Tuning a minibinder against a Spirosoma peptidase domain protein

The target was a Peptidase S24/S26A/S26B/S26C domain-containing protein from Spirosoma, possibly just one domain of it: MVVEDDILITDEIFLLKPRQLDPKKIGYQNTTGFASPANTHFKRAIDLNDICVINKDATYFFKMTTEAMKGLEIRKGDRLIVDSEHEVVDDAIIISWVQGGYRVRQVKFCDHYLILYPANPEYTAIHVYEGDQFHFFGVVTYVIKGVLP

The starting design was a 93-residue minibinder: SLEKLKKLAKEFYKSYYEFKKSVKKGSKNLSELEPELLKSFRKFRKEFRKLVFESEDQSSEEKIEKMKLFFEVFNIKSNARIILQMEKHRQKQ

Folding the sequences together gives this model.
């Protein structure tokens, strides 16, 4: 039991709330008599989810808790946007459960095994063979960095 | 309901069993193997998300039970995707 999880596991990681328009609330929010930018017929507020999230039902958020991927500028405290239905190809940064914990690694597919490799020389690559305990979660598509102290 | 969620999980397990049989028989059409399995998983996921977003007064035990079931189904779906990717890699040889 040598390597801890690379991500923080909470019940909040599984769910993007679907954006829902509640007819009762929509009418209530637009009742002012003053001209409002929200009343213009062609303007729509930019939603970060529209930029970063292709499939809300398959998208999850994780917090990075280690430096295993620092060579790719993924640092402890960064937030990871993960798409569980994204195509998985060589060198993709993936989240998987392996060797007793969740790991954030790049993947390499070989004929009869796969390699999960870090971007940090202090960490070692993991070879995954048939029969090993391994569960793929998803592909990291975006990293969100907080720059405030 | 939790009962409907368990029923959808059983339907997914049936789809996965058929998927594994097709892969073992050496089916050459990888594009046909995943869509049916994913369709079954998406039905399950839709019900799971409905229960989580629409059920605000759940006990901790109910939350844990639903989450365990979700991970069981999710892990199997994800393993199927890795199996397909490994087969795709071998076919490039």
């Amino acid at each position: 039991m040598v390597v801890e999880d690379d991500i923080l596991i909470t019940d909040e990681i599984f769910l993007l709330k679907p954006r829902q328009l509640d007819p009762k609330k929509i009418g209530y929010q637009n009742t002012t008599g003053f001209a409002s930018p929200a009343n213009t017929h062609f303007k729509r507020a930019i939603d970060l989810n529209d930029i970063c999230v292709i499939n809300k039902d398959a998208t999850y958020f994780f917090k990075m808790t280690t430096e295993a991927m620092k060579g790719l500028e993924i640092r402890k405290g960064d937030r990871l946007i993960v798409d569980s239905e994204h195509e998985v190809v060589d060198d993709a940064i993936i989240i998987s459960w392996v060797q007793g914990g969740y790991r954030v690694r790049q993947v390499k597919f070989c004929d009869h095994y796969l390699i999960l490799y870090p971007a940090n020389p202090e960490y070692t690559a993991i070879h995954v063979y048939e029969g090993d305990q391994f569960h793929f979660f998803g592909v990291v598509t975006y990293v969100i960095k907080g720059v405030l102290p | 309901s939790l009962e409907k969620l368990k029923k959808l999980a059983k339907e997914f397990y049936k789809s996965y069993y058929e998927f594994k049989k097709s892969v073992k028989k050496g089916s050459k059409n990888l594009s046909e193997l995943e869509p049916e399995l994913l369709k079954s998983f998406r039905k399950f996921r839709k019900e799971f998300r409905k229960l989580v977003f629409e059920s605000e007064d759940q006990s901790s035990e109910e939350k844990i039970e639903k989450m365990k079931l979700f991970f069981e189904v999710f892990n199997i779906k994800s393993n199927a995707r890795i199996i397909l990717q490994m087969e795709k890699h071998r076919q490039k040889q």

The site combined hydrophobic patches with acidic loops. The binder's second helix lay against target residues Leu15 to Pro18 and reached Asp57 and Glu85 with arginines. Its third helix crossed the target's Phe14, Tyr60 and Phe137, followed the loop from Ser84 to Val88, and covered Phe109, Phe134 and Phe136 before ending near Asp111.

All structures and binding outcomes here were computed, and none has been tested by experiment. Each variant was made from the best design so far, called the working design, and compared with it.

1. The sequence containing Phe71→Lys was predicted to bind the target far more tightly. On the binder's third helix, phenylalanine had rested against the target's Phe14 and Phe137. Lysine gave up Phe137, stayed against Phe14 and formed a salt bridge with the target's Asp11. It probably suited this spot because its carbon chain could lie along a ring while its charged tip reached an acid, although contacts also shifted at binder Arg49, Met67 and Phe74. This variant became the working design.

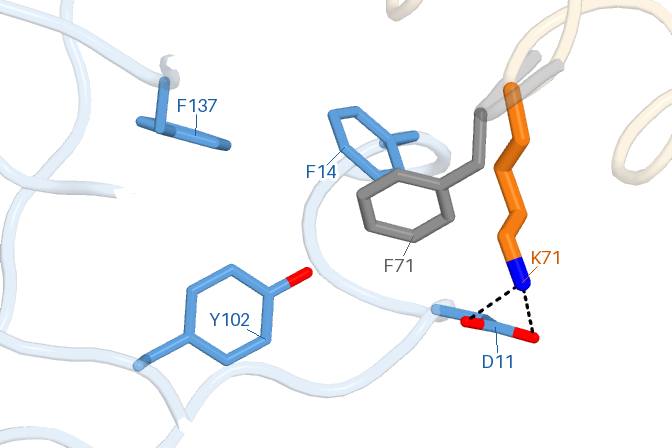
Phe71→Lys, with the old side chain in gray, the new one in orange, and target residues Asp11, Phe14, Tyr102 and Phe137 in blue. Here and below, any dashes link polar atoms that lie close in one sampled model; the discussion ignores those that don't recur across predictions.

2. Arg90→Asn was a computed regression from the working design. Near the end of the third helix, arginine had lain against the target's Asp111, whereas asparagine hydrogen-bonded to that residue's backbone. Losing a long, positive side chain beside an acid may have been the cost, but binder Arg45 and Arg49 also lost their bonds to the backbone of target Asp57, among other shifts. Arg90 stayed.

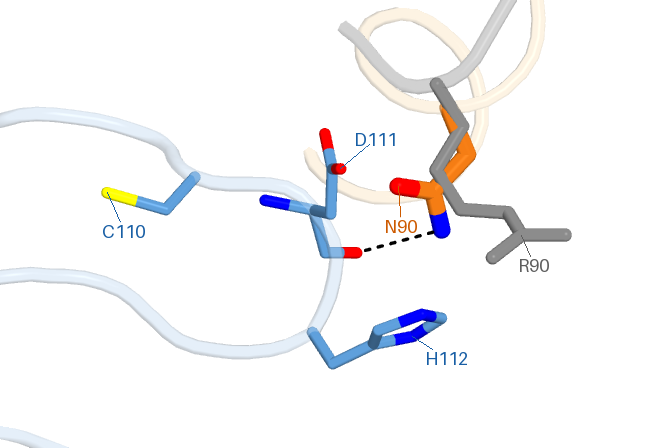
Arg90→Asn beside target residues Cys110, Asp111 and His112.

3. Carrying Phe48→Tyr, the binder was expected to attach more firmly. This second-helix phenylalanine had only grazed the target's Phe14 and Leu15. Tyrosine kept the ring and added a hydroxyl, making a hydrogen bond to the backbone of Phe14. That bond plausibly outweighed the lost contact between binder Val52 and target Leu15. The substitution was carried forward.

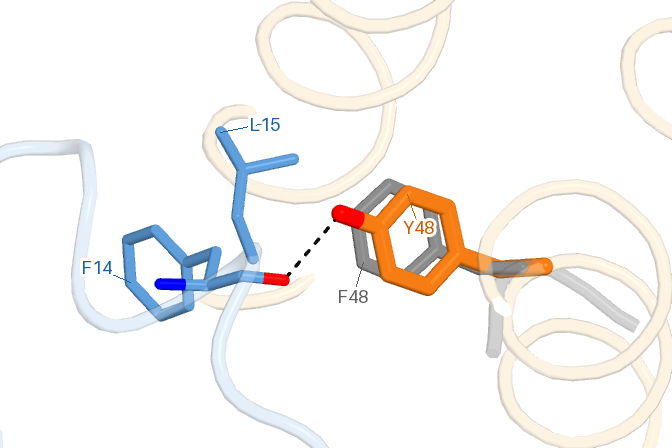
Phe48→Tyr with target residues Phe14 and Leu15.

4. The sequence containing Arg42→Leu bound about as tightly in the model. Arginine had formed a salt bridge from the second helix to the target's Glu85, which leucine hardly reached. The bridge appeared dispensable, perhaps because binder Arg45 paired with the same glutamate. The working design kept Arg42.

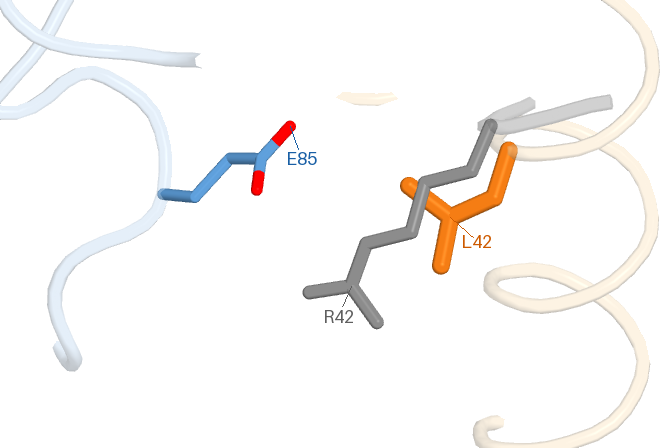
Arg42→Leu and the target's Glu85.

5. Arg45→Gln marked a predicted step back from the working design. One turn along from position 42, this arginine had leaned on the target's Asp57, hydrogen-bonded to its backbone and formed a salt bridge with Glu85. The shorter, neutral glutamine merely brushed Asp57. Engaging both acids seemed to take arginine's reach and charge, and Arg45 was retained.

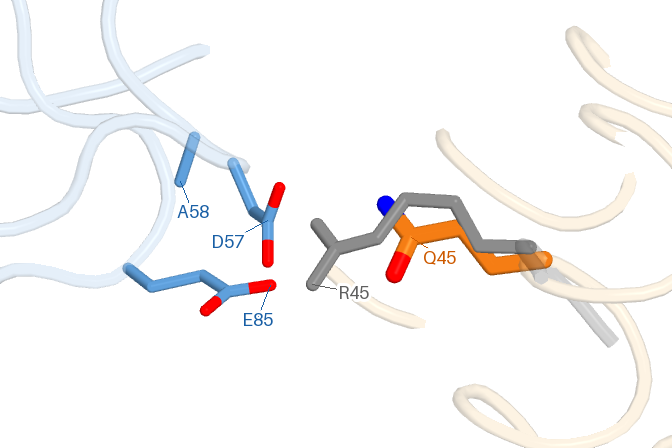
Arg45→Gln with target residues Asp57, Ala58 and Glu85.

6. With Arg81→His, the binder was expected to hold on with roughly equal firmness. From the third helix, arginine had contacted the target's Glu85 and hydrogen-bonded to the backbone of Glu85 and His86. Histidine settled against target Phe136 instead. The new ring contact may have offset the lost bonds, but the working design was left as it was.

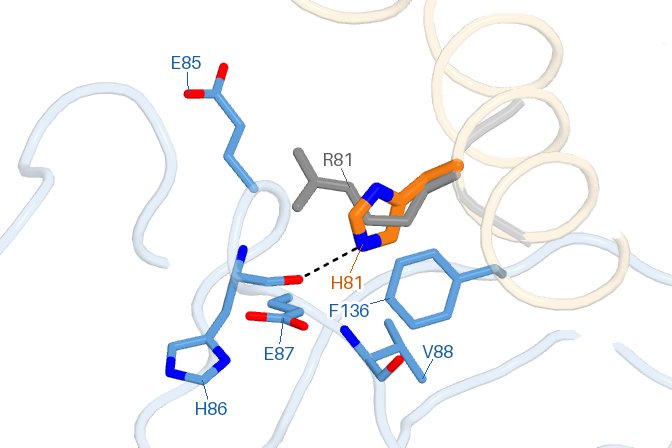
Arg81→His among target residues Glu85, His86, Glu87, Val88 and Phe136.

7. The sequence containing Ser78→Gly was predicted to bind more tightly. Serine, in the middle of the third helix, had sat against the target's Phe136, while glycine made only marginal contact, so the contacts did not explain the gain. Glycine usually destabilizes a helix, but removing the side chain may have eased a close fit against the target. Gly78 joined the working design.

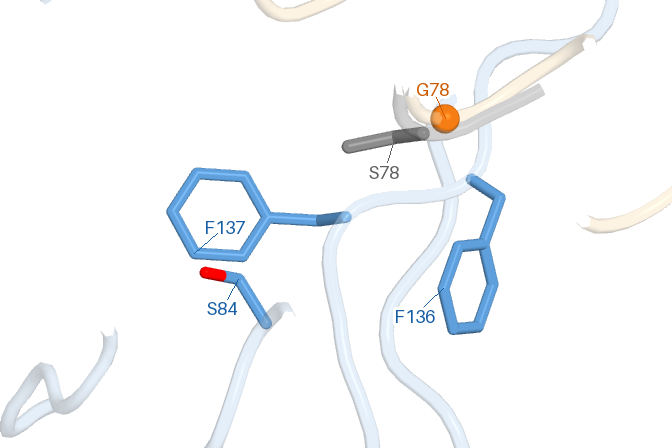
Ser78→Gly near target residues Ser84, Phe136 and Phe137.

8. Phe74→Arg came out as a regression in modelled binding. This third-helix ring had nestled among the target's Phe14, Tyr60, Ser84 and Phe137, and arginine kept only Phe137. Binder Tyr48 and Arg49 also lost hydrogen bonds to the target's backbone. A flexible, charged side chain was probably a poor match for this largely aromatic patch, and Phe74 stayed.

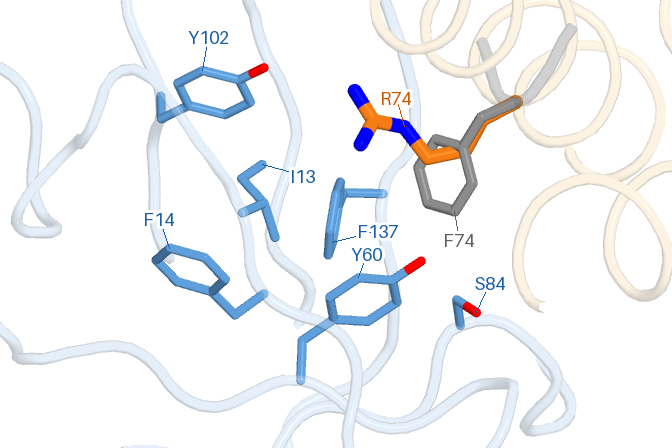
Phe74→Arg with target residues including Phe14, Tyr60, Ser84 and Phe137.

9. Carrying Phe70→Ile, the binder was predicted to attach less firmly. Both side chains touched the target's Phe14 from the third helix. Elsewhere, binder Val52 regained target Leu15, while binder Phe53 lost target Leu16. These contacts offered no clear explanation, though a flat ring may have covered Phe14 better than a smaller, branched side chain. The substitution was dropped.

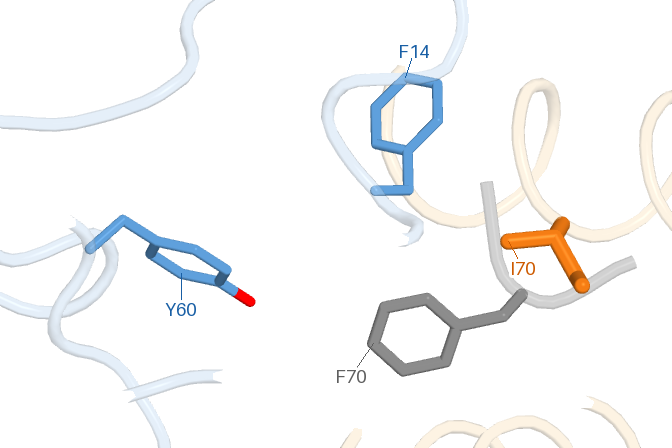
Phe70→Ile beside target residues Phe14 and Tyr60.

10. The sequence containing Asn79→Asp was computed to bind with essentially unchanged tightness. Asparagine, on the third helix, had skimmed the target's Phe134, His135 and Phe136. Aspartate formed a hydrogen bond with His135, and binder Leu38 came into contact with target Glu85. The cost of drawing a charged group out of water may have cancelled any benefit. Asn79 remained.

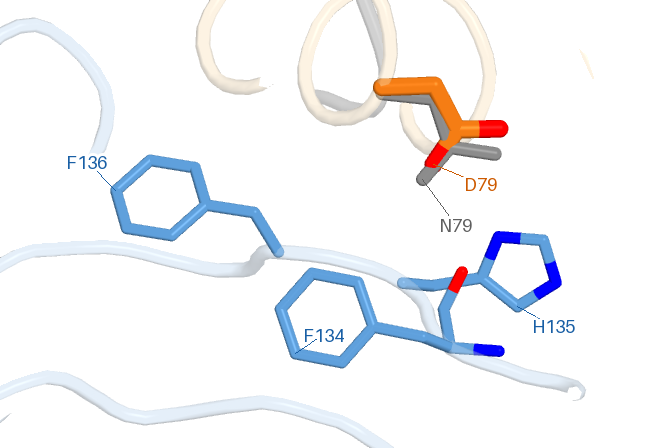
Asn79→Asp with target residues Phe134, His135 and Phe136.

11. Arg49→Leu brought no real change from the working design in predicted binding. Leucine preserved this second-helix position's packing against the target's Pro18 and Asp57, but lost the salt bridge and backbone hydrogen bond to Asp57. Binder Leu38 again met target Glu85. The polar contacts apparently added little net benefit, as is common where water competes for them. Leucine was not adopted.

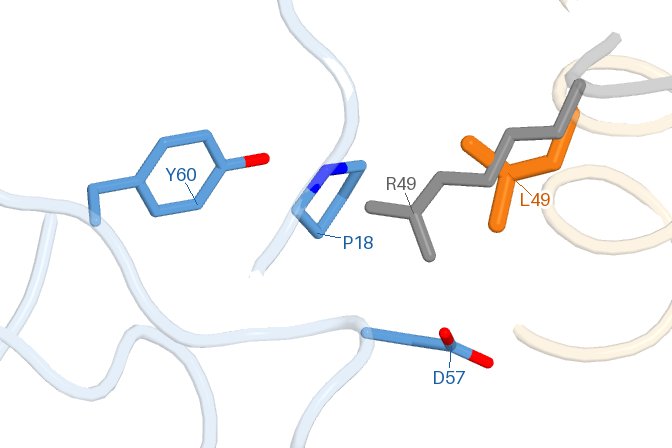
Arg49→Leu near target residues Pro18, Asp57 and Tyr60.

12. With Arg81→Tyr, the binder was expected to attach about as firmly as before. Tyrosine kept the hydrogen bonds to the target's backbone at Glu85 and His86, lost the one at Ser84 and added contact with Phe136. Other contacts rearranged, including the loss of binder Tyr48's bond to target Phe14. As with histidine, ring packing seemed to balance what was given up. Arg81 stayed.

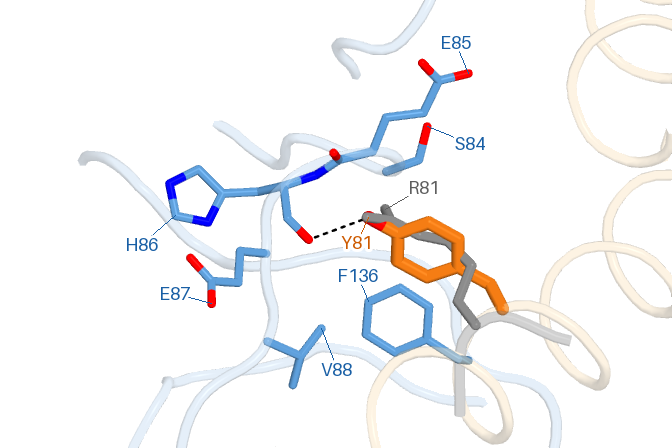
Arg81→Tyr with target residues Ser84 through Val88 and Phe136.

13. The sequence containing Arg49→Met showed much the same modelled affinity. Methionine still lay against the target's Pro18 but had none of arginine's contacts with Asp57. Together with the leucine variant, this suggested that a side chain able to reach Pro18 was sufficient here. The working design kept Arg49.

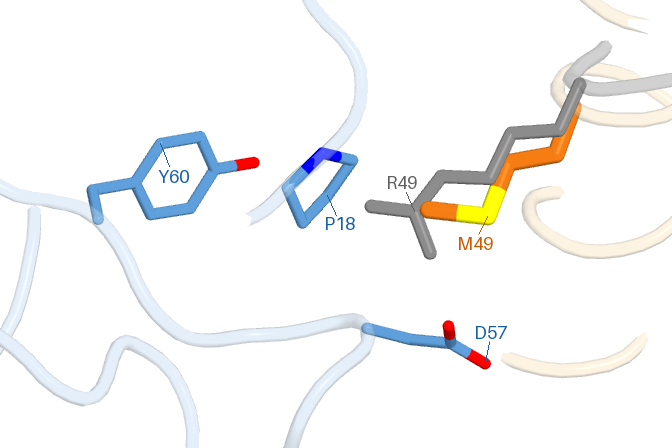
Arg49→Met beside target residues Pro18, Asp57 and Tyr60.

14. Lys71→Arg was computed to be about level with the working design. Like lysine, arginine formed a salt bridge with the target's Asp11 and rested against Phe14. It also hydrogen-bonded to target Tyr102, without evident benefit. The advantage over the original phenylalanine therefore probably came from what both shared, a positive charge on a long chain. Lys71 was retained.

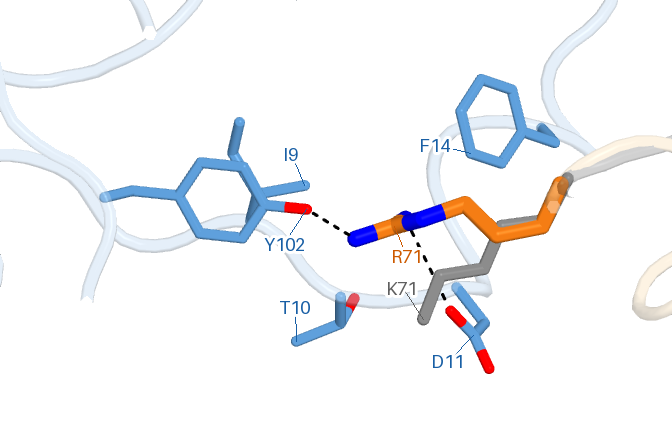
Lys71→Arg with target residues including Asp11, Phe14 and Tyr102.

15. Carrying Gln85→Arg, the binder was predicted to attach with similar firmness. Both side chains reached from the third helix to touch the target's Phe109 and hydrogen-bond to the backbone of Val88. Arginine added a salt bridge with target Asp90 but lost glutamine's packing against Val88, which may have made the trade even. Gln85 remained.

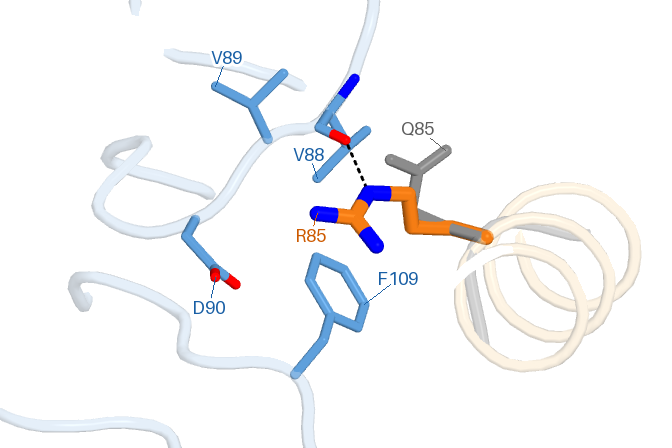
Gln85→Arg among target residues Val88, Val89, Asp90 and Phe109.

16. The sequence containing Phe74→Tyr was predicted to bind more loosely. Tyrosine stayed against the target's Phe14, Ser84 and Phe137 and gained a hydrogen bond to the backbone of Phe137, but lost contact with Tyr60. Taken with the arginine variant, this suggested that the patch accommodated a plain hydrophobic ring better than a longer side chain with a polar tip. Phe74 was kept.

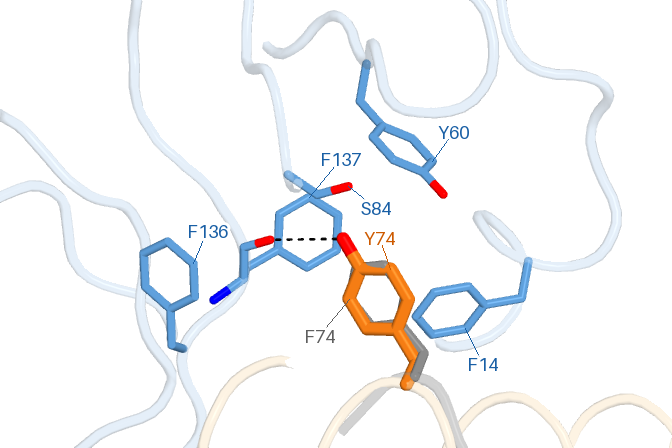
Phe74→Tyr with target residues Phe14, Tyr60, Ser84, Phe136 and Phe137.

The best design overall carried Phe48→Tyr + Phe71→Lys + Ser78→Gly. It was predicted to bind far better than the starting design, and its interface was modelled with confidence.

Its sequence was: SLEKLKKLAKEFYKSYYEFKKSVKKGSKNLSELEPELLKSFRKFRKEYRKLVFESEDQSSEEKIEKMKLFKEVFNIKGNARIILQMEKHRQKQ

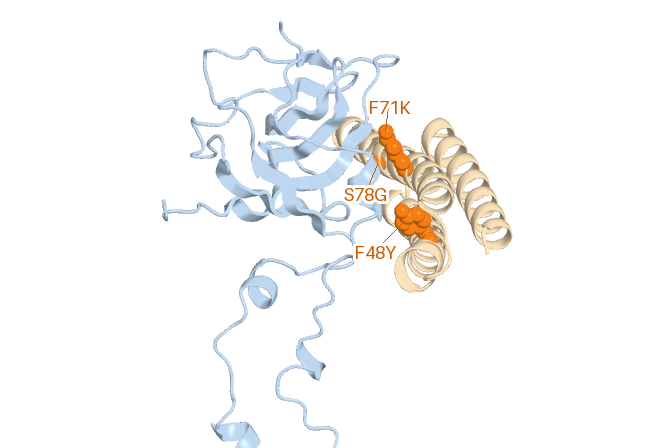
The final complex, with the target in pale blue, the binder in pale orange, and the side chains that differ from the start as orange spheres.

What this target wanted, according to the predictions, was hydrophobic cover for its aromatic patch with well-placed positive charges alongside. They favored phenylalanine at binder positions 70 and 74, and lysine or arginine at 71 to span the target's Phe14 and Asp11. They also favored arginine at 45 between target Asp57 and Glu85, arginine at 90 beside target Asp111, tyrosine at 48 to reach the backbone of target Phe14, and glycine at 78 opposite target Phe136. Binder Phe53, Met67, Ile82, Met86 and His89 supplied further packing, but were never varied.

The predictions disfavored a charged or hydroxyl-bearing replacement at binder position 74, as tried with arginine and tyrosine, along with isoleucine at 70 and shorter, neutral amides at 45 and 90. Positions 42, 49, 79, 81 and 85 tolerated the alternatives tried. An extra hydrogen bond or salt bridge was often not enough to improve predicted binding, and the favored designs kept their rings against the target's aromatic patch while reaching the polar groups around it.